The starting design was an 89-residue minibinder that laid its first two helices against a bacterial DUF2277 domain-containing protein.

Target sequence: MCRSIKTLRGQEPPASDEEIRAAALQFVRKVSGYRAPAKRNEAAFQAAVEEIAASSRRLLASLVTR

Starting design: SNPYEEYLNMFRKAKGKERAARFVLDIFVDDGEDDVRAIVEAGDKEGARELLKDVEEMLEAMEEMGFEDEKSREKLERMREELKKLINQ

Computed backbone of the complex, before any changes:
């Protein structure tokens, strides 16, 4: 169940956009139950992925500097 | 859009960044194995055709990029075989 959630903190070089977005996409798929969103839900689905990715990026940046 | 197409996009964008490419590939494979199990249990031939296309595209992307990961390749090939088997029943 949690095998695909990998730690991105402390990586050298720092976590890339690709890594962060892939993790965010996987999380949103698992939480929402959508393997692929219906067309009418695509905007909400993508907005959630972007928000999770942005939040994760901010977290990782904060931990790296401290 | 199709999440596997998005994973493929991220994998290709990670060209030259081995750790990032491997991270994305691992997610693709883990999600794919779960979806193959669900597809096979449901007898979902249309879902099998769709996922098979994505699996074959990832195998092609790995070859085009010269990306070597024997464990992931073996898992993808197993998924391809299982999906083809369901489609042909």
């Amino acid at each position: 169940m949690c095998r695909s959630i990998k730690t991105l903190r402390g990586q050298e070089p720092p976590a890339s956009d690709e890594e962060i977005r892939a993790a965010a996409l996987q999380f949103v798929r698992k939480v929402s139950g959508y393997r692929a969103p219906a067309k009418r839900n695509e905007a909400a689905f993508q907005a959630a992925v972007e928000e999770i990715a942005a939040s994760s990026r901010r977290l990782l940046a904060s931990l790296v500097t401290r | 859009s199709n999440p596997y197409e998005e994973y493929l996009n991220m994998f290709r964008k990670a060209k030259g960044k081995e750790r990032a490419a491997r991270f994305v590939l691992d997610i693709f494979v883990d999600d794919g194995e779960d979806d193959v199990r669900a597809i096979v249990e449901a007898g979902d031939k249309e879902g099998a055709r769709e996922l098979l296309k994505d699996v074959e595209e990832m195998l092609e992307a790995m070859e085009e990029m010269g990306f070597e990961d024997e464990k992931s390749r073996e898992k993808l090939e197993r998924m391809r075989e299982e999906l083809k088997k369901l489609i042909n029943q």

Binder helix 1 rested on the target's helical surface around Glu18, Ala22 and Leu25. Helix 2 ran from the target loop carrying Lys6 and Pro13 toward Arg29 and Arg35, which it met with aspartates. All structures and outcomes here came from a prediction model, and none was measured in a lab. Each candidate mutated the binder and was compared with the working design, the best one up to that point.

The first candidate changed glutamate 6 to glutamine and phenylalanine 23 to tyrosine, and was predicted to bind more strongly. Gln6 kept the glutamate's contacts with target Leu25 and Gln46. Tyr23 preserved the ring's packing and added a hydrogen bond to the backbone of target Lys6, a plausible source of the gain. Elsewhere, salt bridges formed to target Arg3 and a hydrogen bond to target Glu42 disappeared. Both mutations entered the working design.

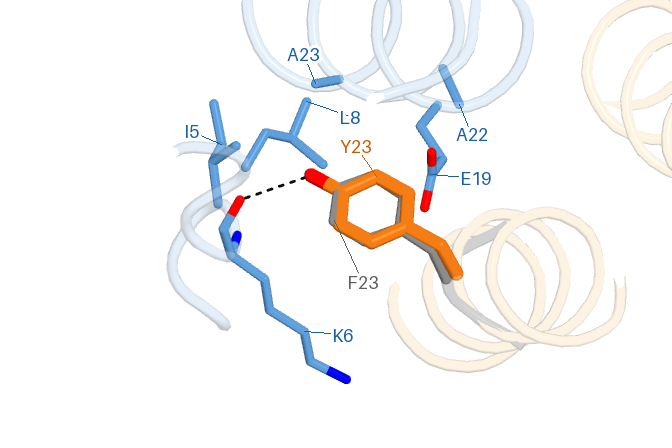
Phenylalanine 23 to tyrosine near target Lys6, Leu8 and Glu19, with the old side chain gray, the new one orange and target residues blue. Each close-up shows one of several predicted models, with close polar atoms joined by dashes; the text goes by what most predictions agree on, which may be fewer bonds.

With arginine 19 to methionine and aspartate 30 to lysine, the binder was expected to lose affinity. Arg19 had hydrogen-bonded to the backbone of target Pro13 and Pro14 and paired with target Glu19, which methionine could not do. Lys30 gave up a salt bridge to target Arg3, as did binder Glu33. The pair was dropped.

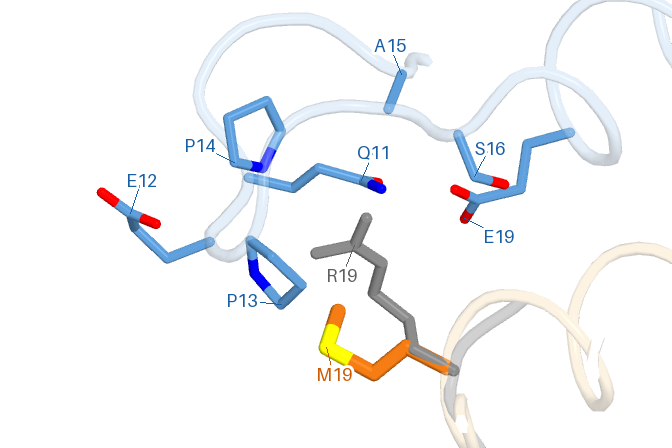
Arginine 19 to methionine beside target Pro13, Pro14 and Glu19.

Arginine 37 to glutamine gave a modelled complex about as tight as the working design's. Neither side chain at this helix 2 position made lasting contact with the target, and the arginine stayed.

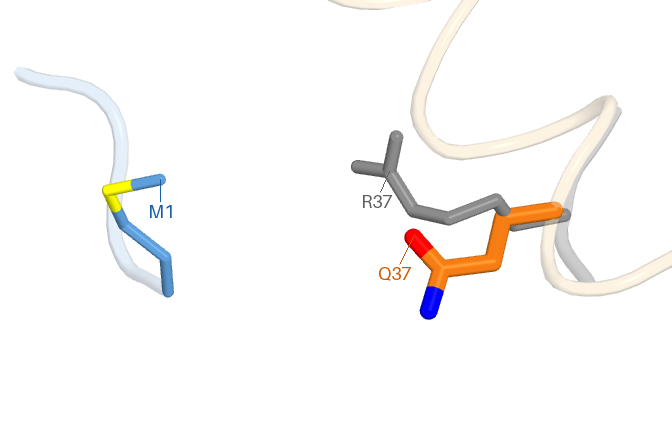
Arginine 37 to glutamine, with target Met1.

For proline 3 to glutamate with glutamine 6 to glycine, the predicted effect on affinity was detrimental. Pro3 had nestled against target Leu25, Arg29, Ala36, Pro37 and Phe45, and glutamate no longer reached Ala36 or Pro37. Glycine, which has no side chain and tends to loosen helices, lost target Leu25 and Gln46. Either mutation could have been responsible, and neither was kept.

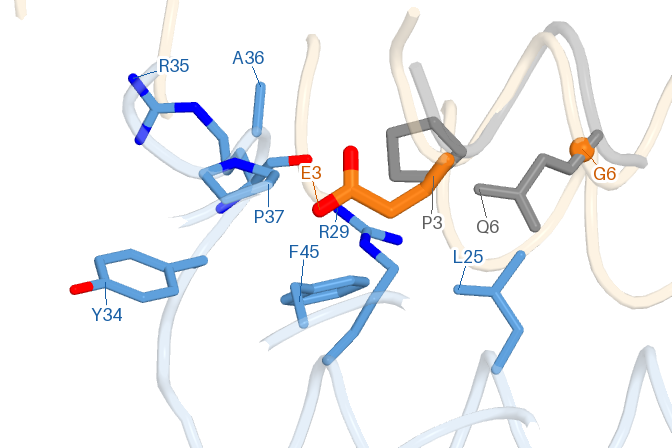
Proline 3 to glutamate and glutamine 6 to glycine near target Leu25, Ala36, Pro37 and Phe45.

Computed binding by the proline 3 to lysine variant trailed far behind the working design, and the model could not place the binder reliably. A long, positive side chain probably suited this largely nonpolar patch beside target Arg29 much less than a compact ring did. Proline was retained.

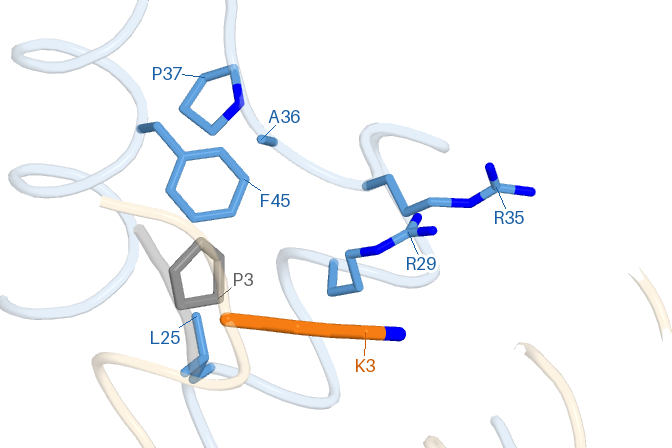
Proline 3 to lysine by target Leu25, Arg29, Pro37 and Phe45.

Per the model, aspartate 34 to methionine probably left affinity unchanged. The aspartate had only grazed target Met1 and Arg3, while methionine lay against Arg3. Extra packing at this edge apparently added little, and it was not adopted.

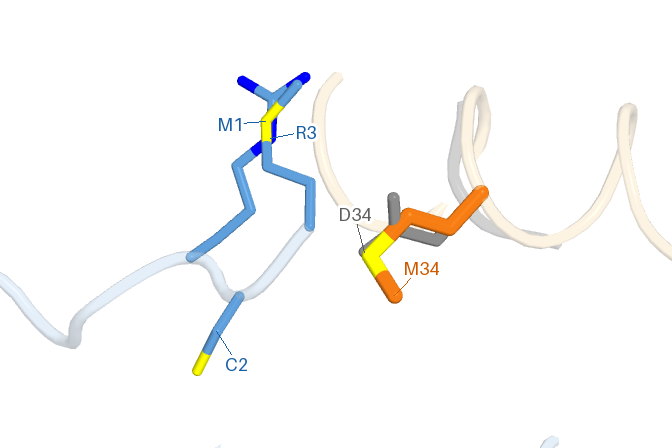
Aspartate 34 to methionine near target Met1, Cys2 and Arg3.

The candidate with valine 24 to lysine and aspartate 30 to glutamate was predicted to bind much less strongly and was discarded. Val24 had packed against target Glu18, and Asp30 had paired with target Arg3. No dependable binding arrangement emerged to show what replaced these contacts. Since glutamate preserved the charge, lysine in a snug valine site was the likelier, though unproven, cause.

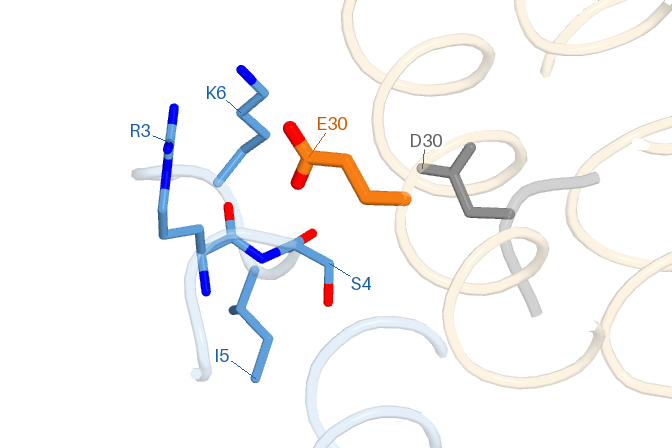
Aspartate 30 to glutamate near target Arg3, Ser4 and Lys6.

With lysine 13 to serine and isoleucine 27 to alanine, the binder was expected to gain affinity. Ser13 added a hydrogen bond to target Glu18, against which the lysine had only packed. Ala27 still touched target Gln26 but released Ala22, which binder Tyr23 picked up, and binder Asp34 paired with target Lys30. The smaller side chains may have let the helices settle better, though their contributions were not separated. Both were carried forward.

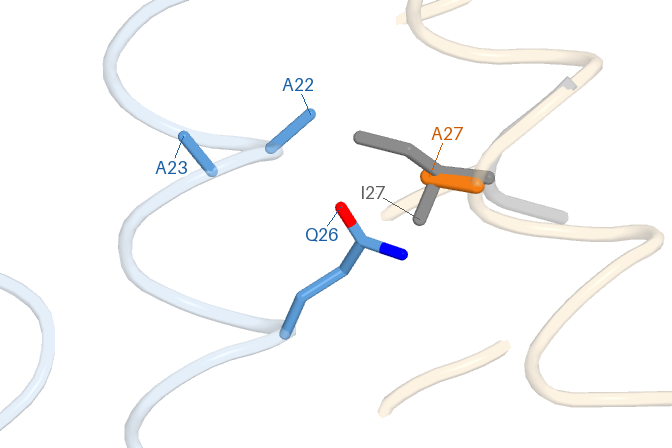
Isoleucine 27 to alanine facing target Ala22, Ala23 and Gln26.

Lysine 17 to histidine with tyrosine 23 to glutamate gave a predicted complex far weaker than the working design's, with no trustworthy placement. Lys17, in the loop between the helices, had formed a salt bridge with target Glu18, a poor job for a mostly neutral histidine. Glutamate removed the ring lying across target Leu8, Ala22 and Ala23 and presumably put a negative charge near target Glu19. Both mutations were set aside.

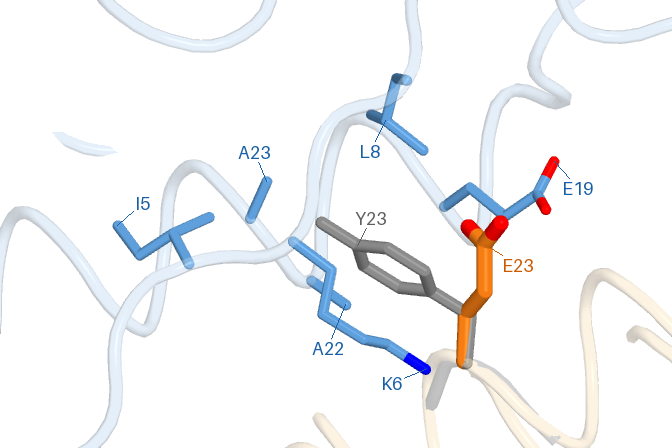
Tyrosine 23 to glutamate, with the variant laid onto the earlier design's pose, near target Lys6, Leu8 and Glu19.

No effect on affinity was expected from glutamate 77 to lysine, and it was not kept. The position lay on helix 4, away from the target. Binder Asp34 lost its bridge to target Lys30, and binder Arg37 approached the like-charged target Arg3, both without evident cost.

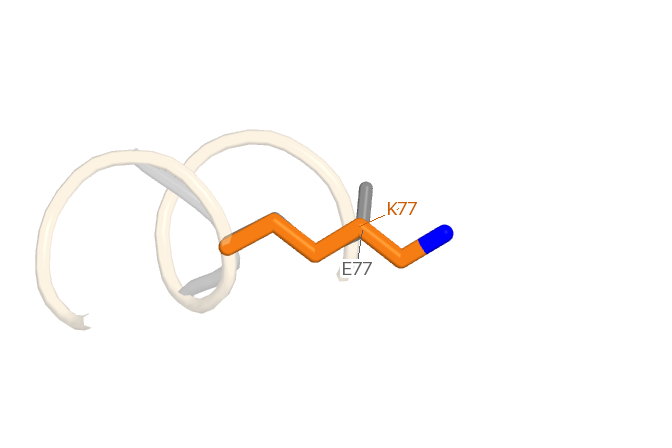
Glutamate 77 to lysine, with no target residue close enough to draw.

With glutamine 6 to arginine and serine 13 to valine, modelled binding fell short of the working design. Arg6 still hydrogen-bonded to target Gln46 but left Leu25. Val13 touched target Glu18 but had no hydroxyl to bond with it, and binder Ala14 lost contact with that glutamate. Losses at both sites may have contributed, and the pair was dropped.

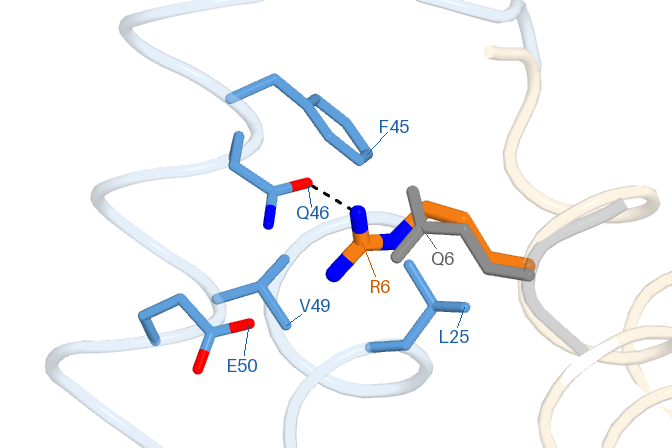
Glutamine 6 to arginine near target Leu25, Phe45 and Gln46.

Per the model, tyrosine 23 to phenylalanine with aspartate 26 to glutamate probably lowered affinity. Glu26 maintained the salt bridge to target Lys6, and Phe23 kept the packing but lost the hydrogen bond to that lysine's backbone. This again suggested a role for the hydroxyl, although the longer acid could also have mattered. The working design was unchanged.

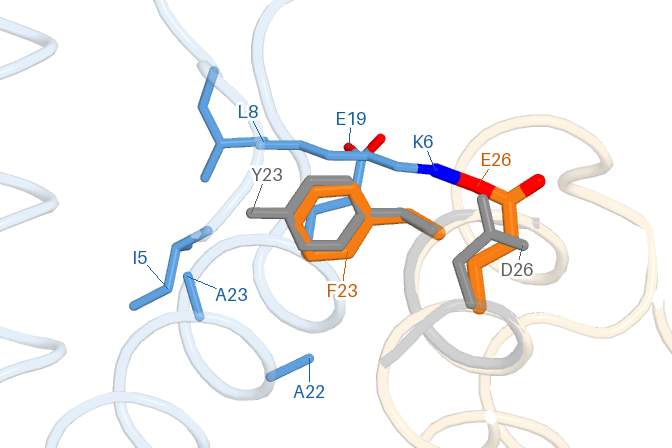
Tyrosine 23 to phenylalanine and aspartate 26 to glutamate around target Lys6, Leu8 and Glu19.

The arginine 78 to glutamate variant was predicted to bind about as strongly as the working design. Neither residue engaged the target from helix 4, and binder Asp34 again let go of target Lys30 with no apparent penalty. The mutation was not taken up.

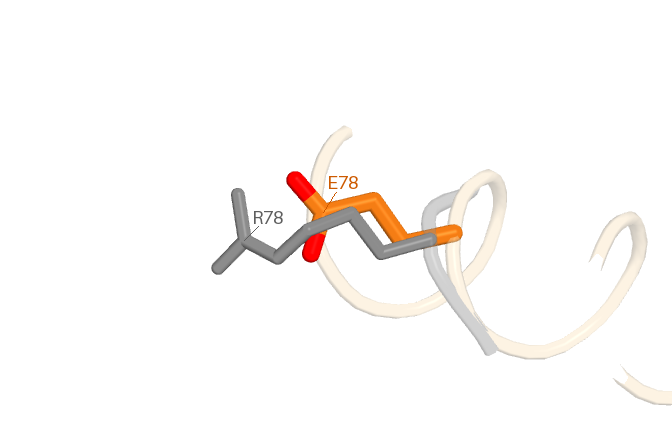
Arginine 78 to glutamate, with no target residue within drawing range.

With alanine 42 to glutamate, the binder was expected to gain affinity. Alanine, late in helix 2, had made no stable contact, whereas the longer, negative glutamate formed a salt bridge with target Arg35. This was the only mutation, so the new charge pair was the likely explanation. It joined the working design.

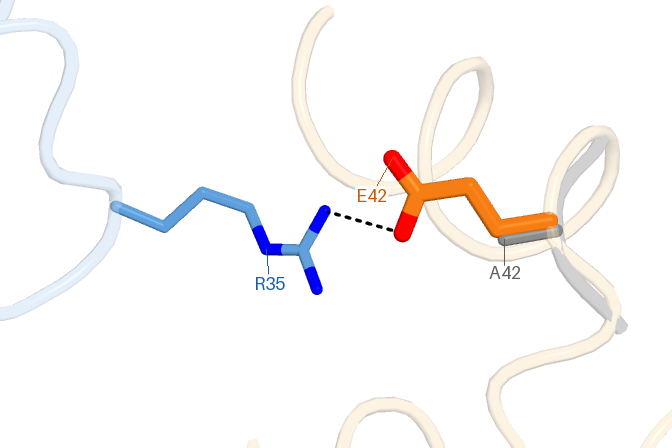
Alanine 42 to glutamate with target Arg35.

Arginine 78 to glutamate, tried on this updated design, gave a modelled complex about as tight as before. The position remained out of the target's reach, and arginine stayed.

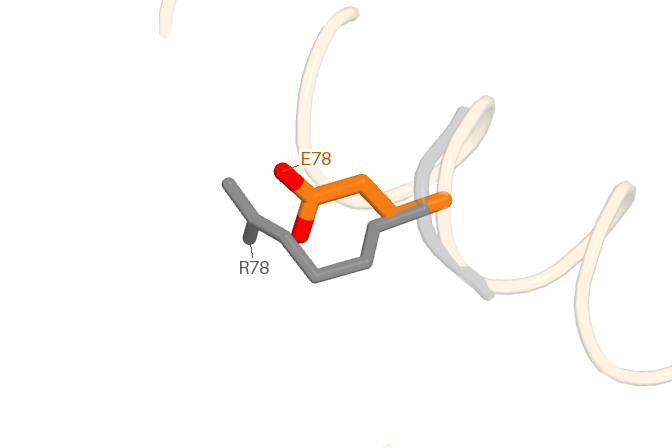
Arginine 78 to glutamate in the updated design, with no target residue near enough to show.

For glutamate 42 to arginine with aspartate 44 to proline, the predicted effect on affinity was unfavorable. Glu42 and Asp44, in the loop after helix 2, had both formed salt bridges with target Arg35. Arg42 carried the same charge as that residue and made no persistent contact, while Pro44 merely brushed it. Neither was kept.

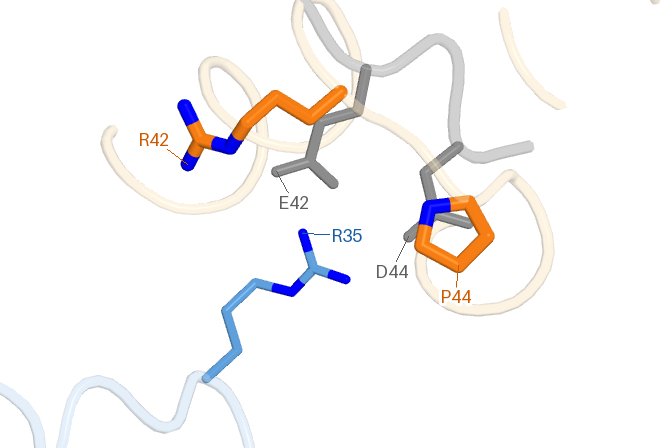
Glutamate 42 to arginine and aspartate 44 to proline near target Arg35.

The best design overall carried glutamate 6 to glutamine, lysine 13 to serine, phenylalanine 23 to tyrosine, isoleucine 27 to alanine and alanine 42 to glutamate. It was predicted to bind far better than the starting design, with a confidently modelled interface.

Final design: SNPYEQYLNMFRSAKGKERAARYVLDAFVDDGEDDVRAIVEEGDKEGARELLKDVEEMLEAMEEMGFEDEKSREKLERMREELKKLINQ

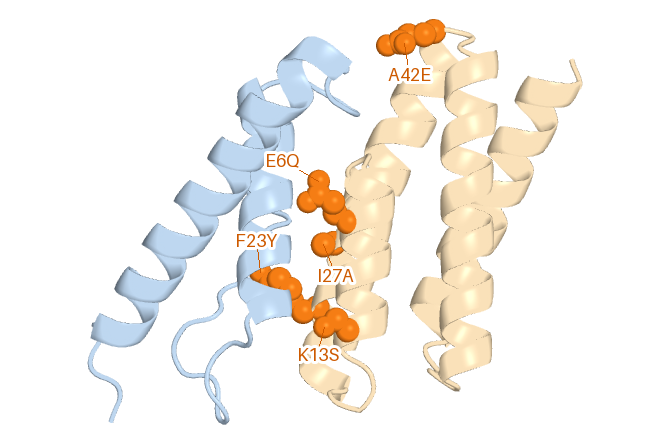
The whole final complex, with the target pale blue, the binder pale orange and side chains that differ from the start as orange spheres.

On binder helix 1, the predictions favored a compact proline at position 3 against target Leu25, Pro37 and Phe45, and a glutamine at 6 that reached both Leu25 and Gln46. Tyr7 and Met10 supplied further packing but were never varied. Around target Glu18, the preferred binder had a small hydrogen-bond donor at 13, a positive charge at 17 and a short nonpolar residue at 24.

On helix 2, the predictions favored Arg19 for the target's Pro13 and Pro14 backbone and Glu19, Tyr23 for packing and a hydrogen bond to target Lys6, and a small residue at 27. Acidic side chains matched the target's positive ones: binder Asp26 met Lys6, Asp31 and Asp35 met Arg29, and Glu42 and Asp44 met Arg35. Most of these preferences came from paired mutations or unvaried contacts, and only Pro3 and Glu42 were supported by single mutations. The predictions argued against placing charges at binder packing positions 3, 23 and 24, or removing the acids facing target Arg35. The substitutions tried at binder positions 34, 37, 77 and 78 made little predicted difference.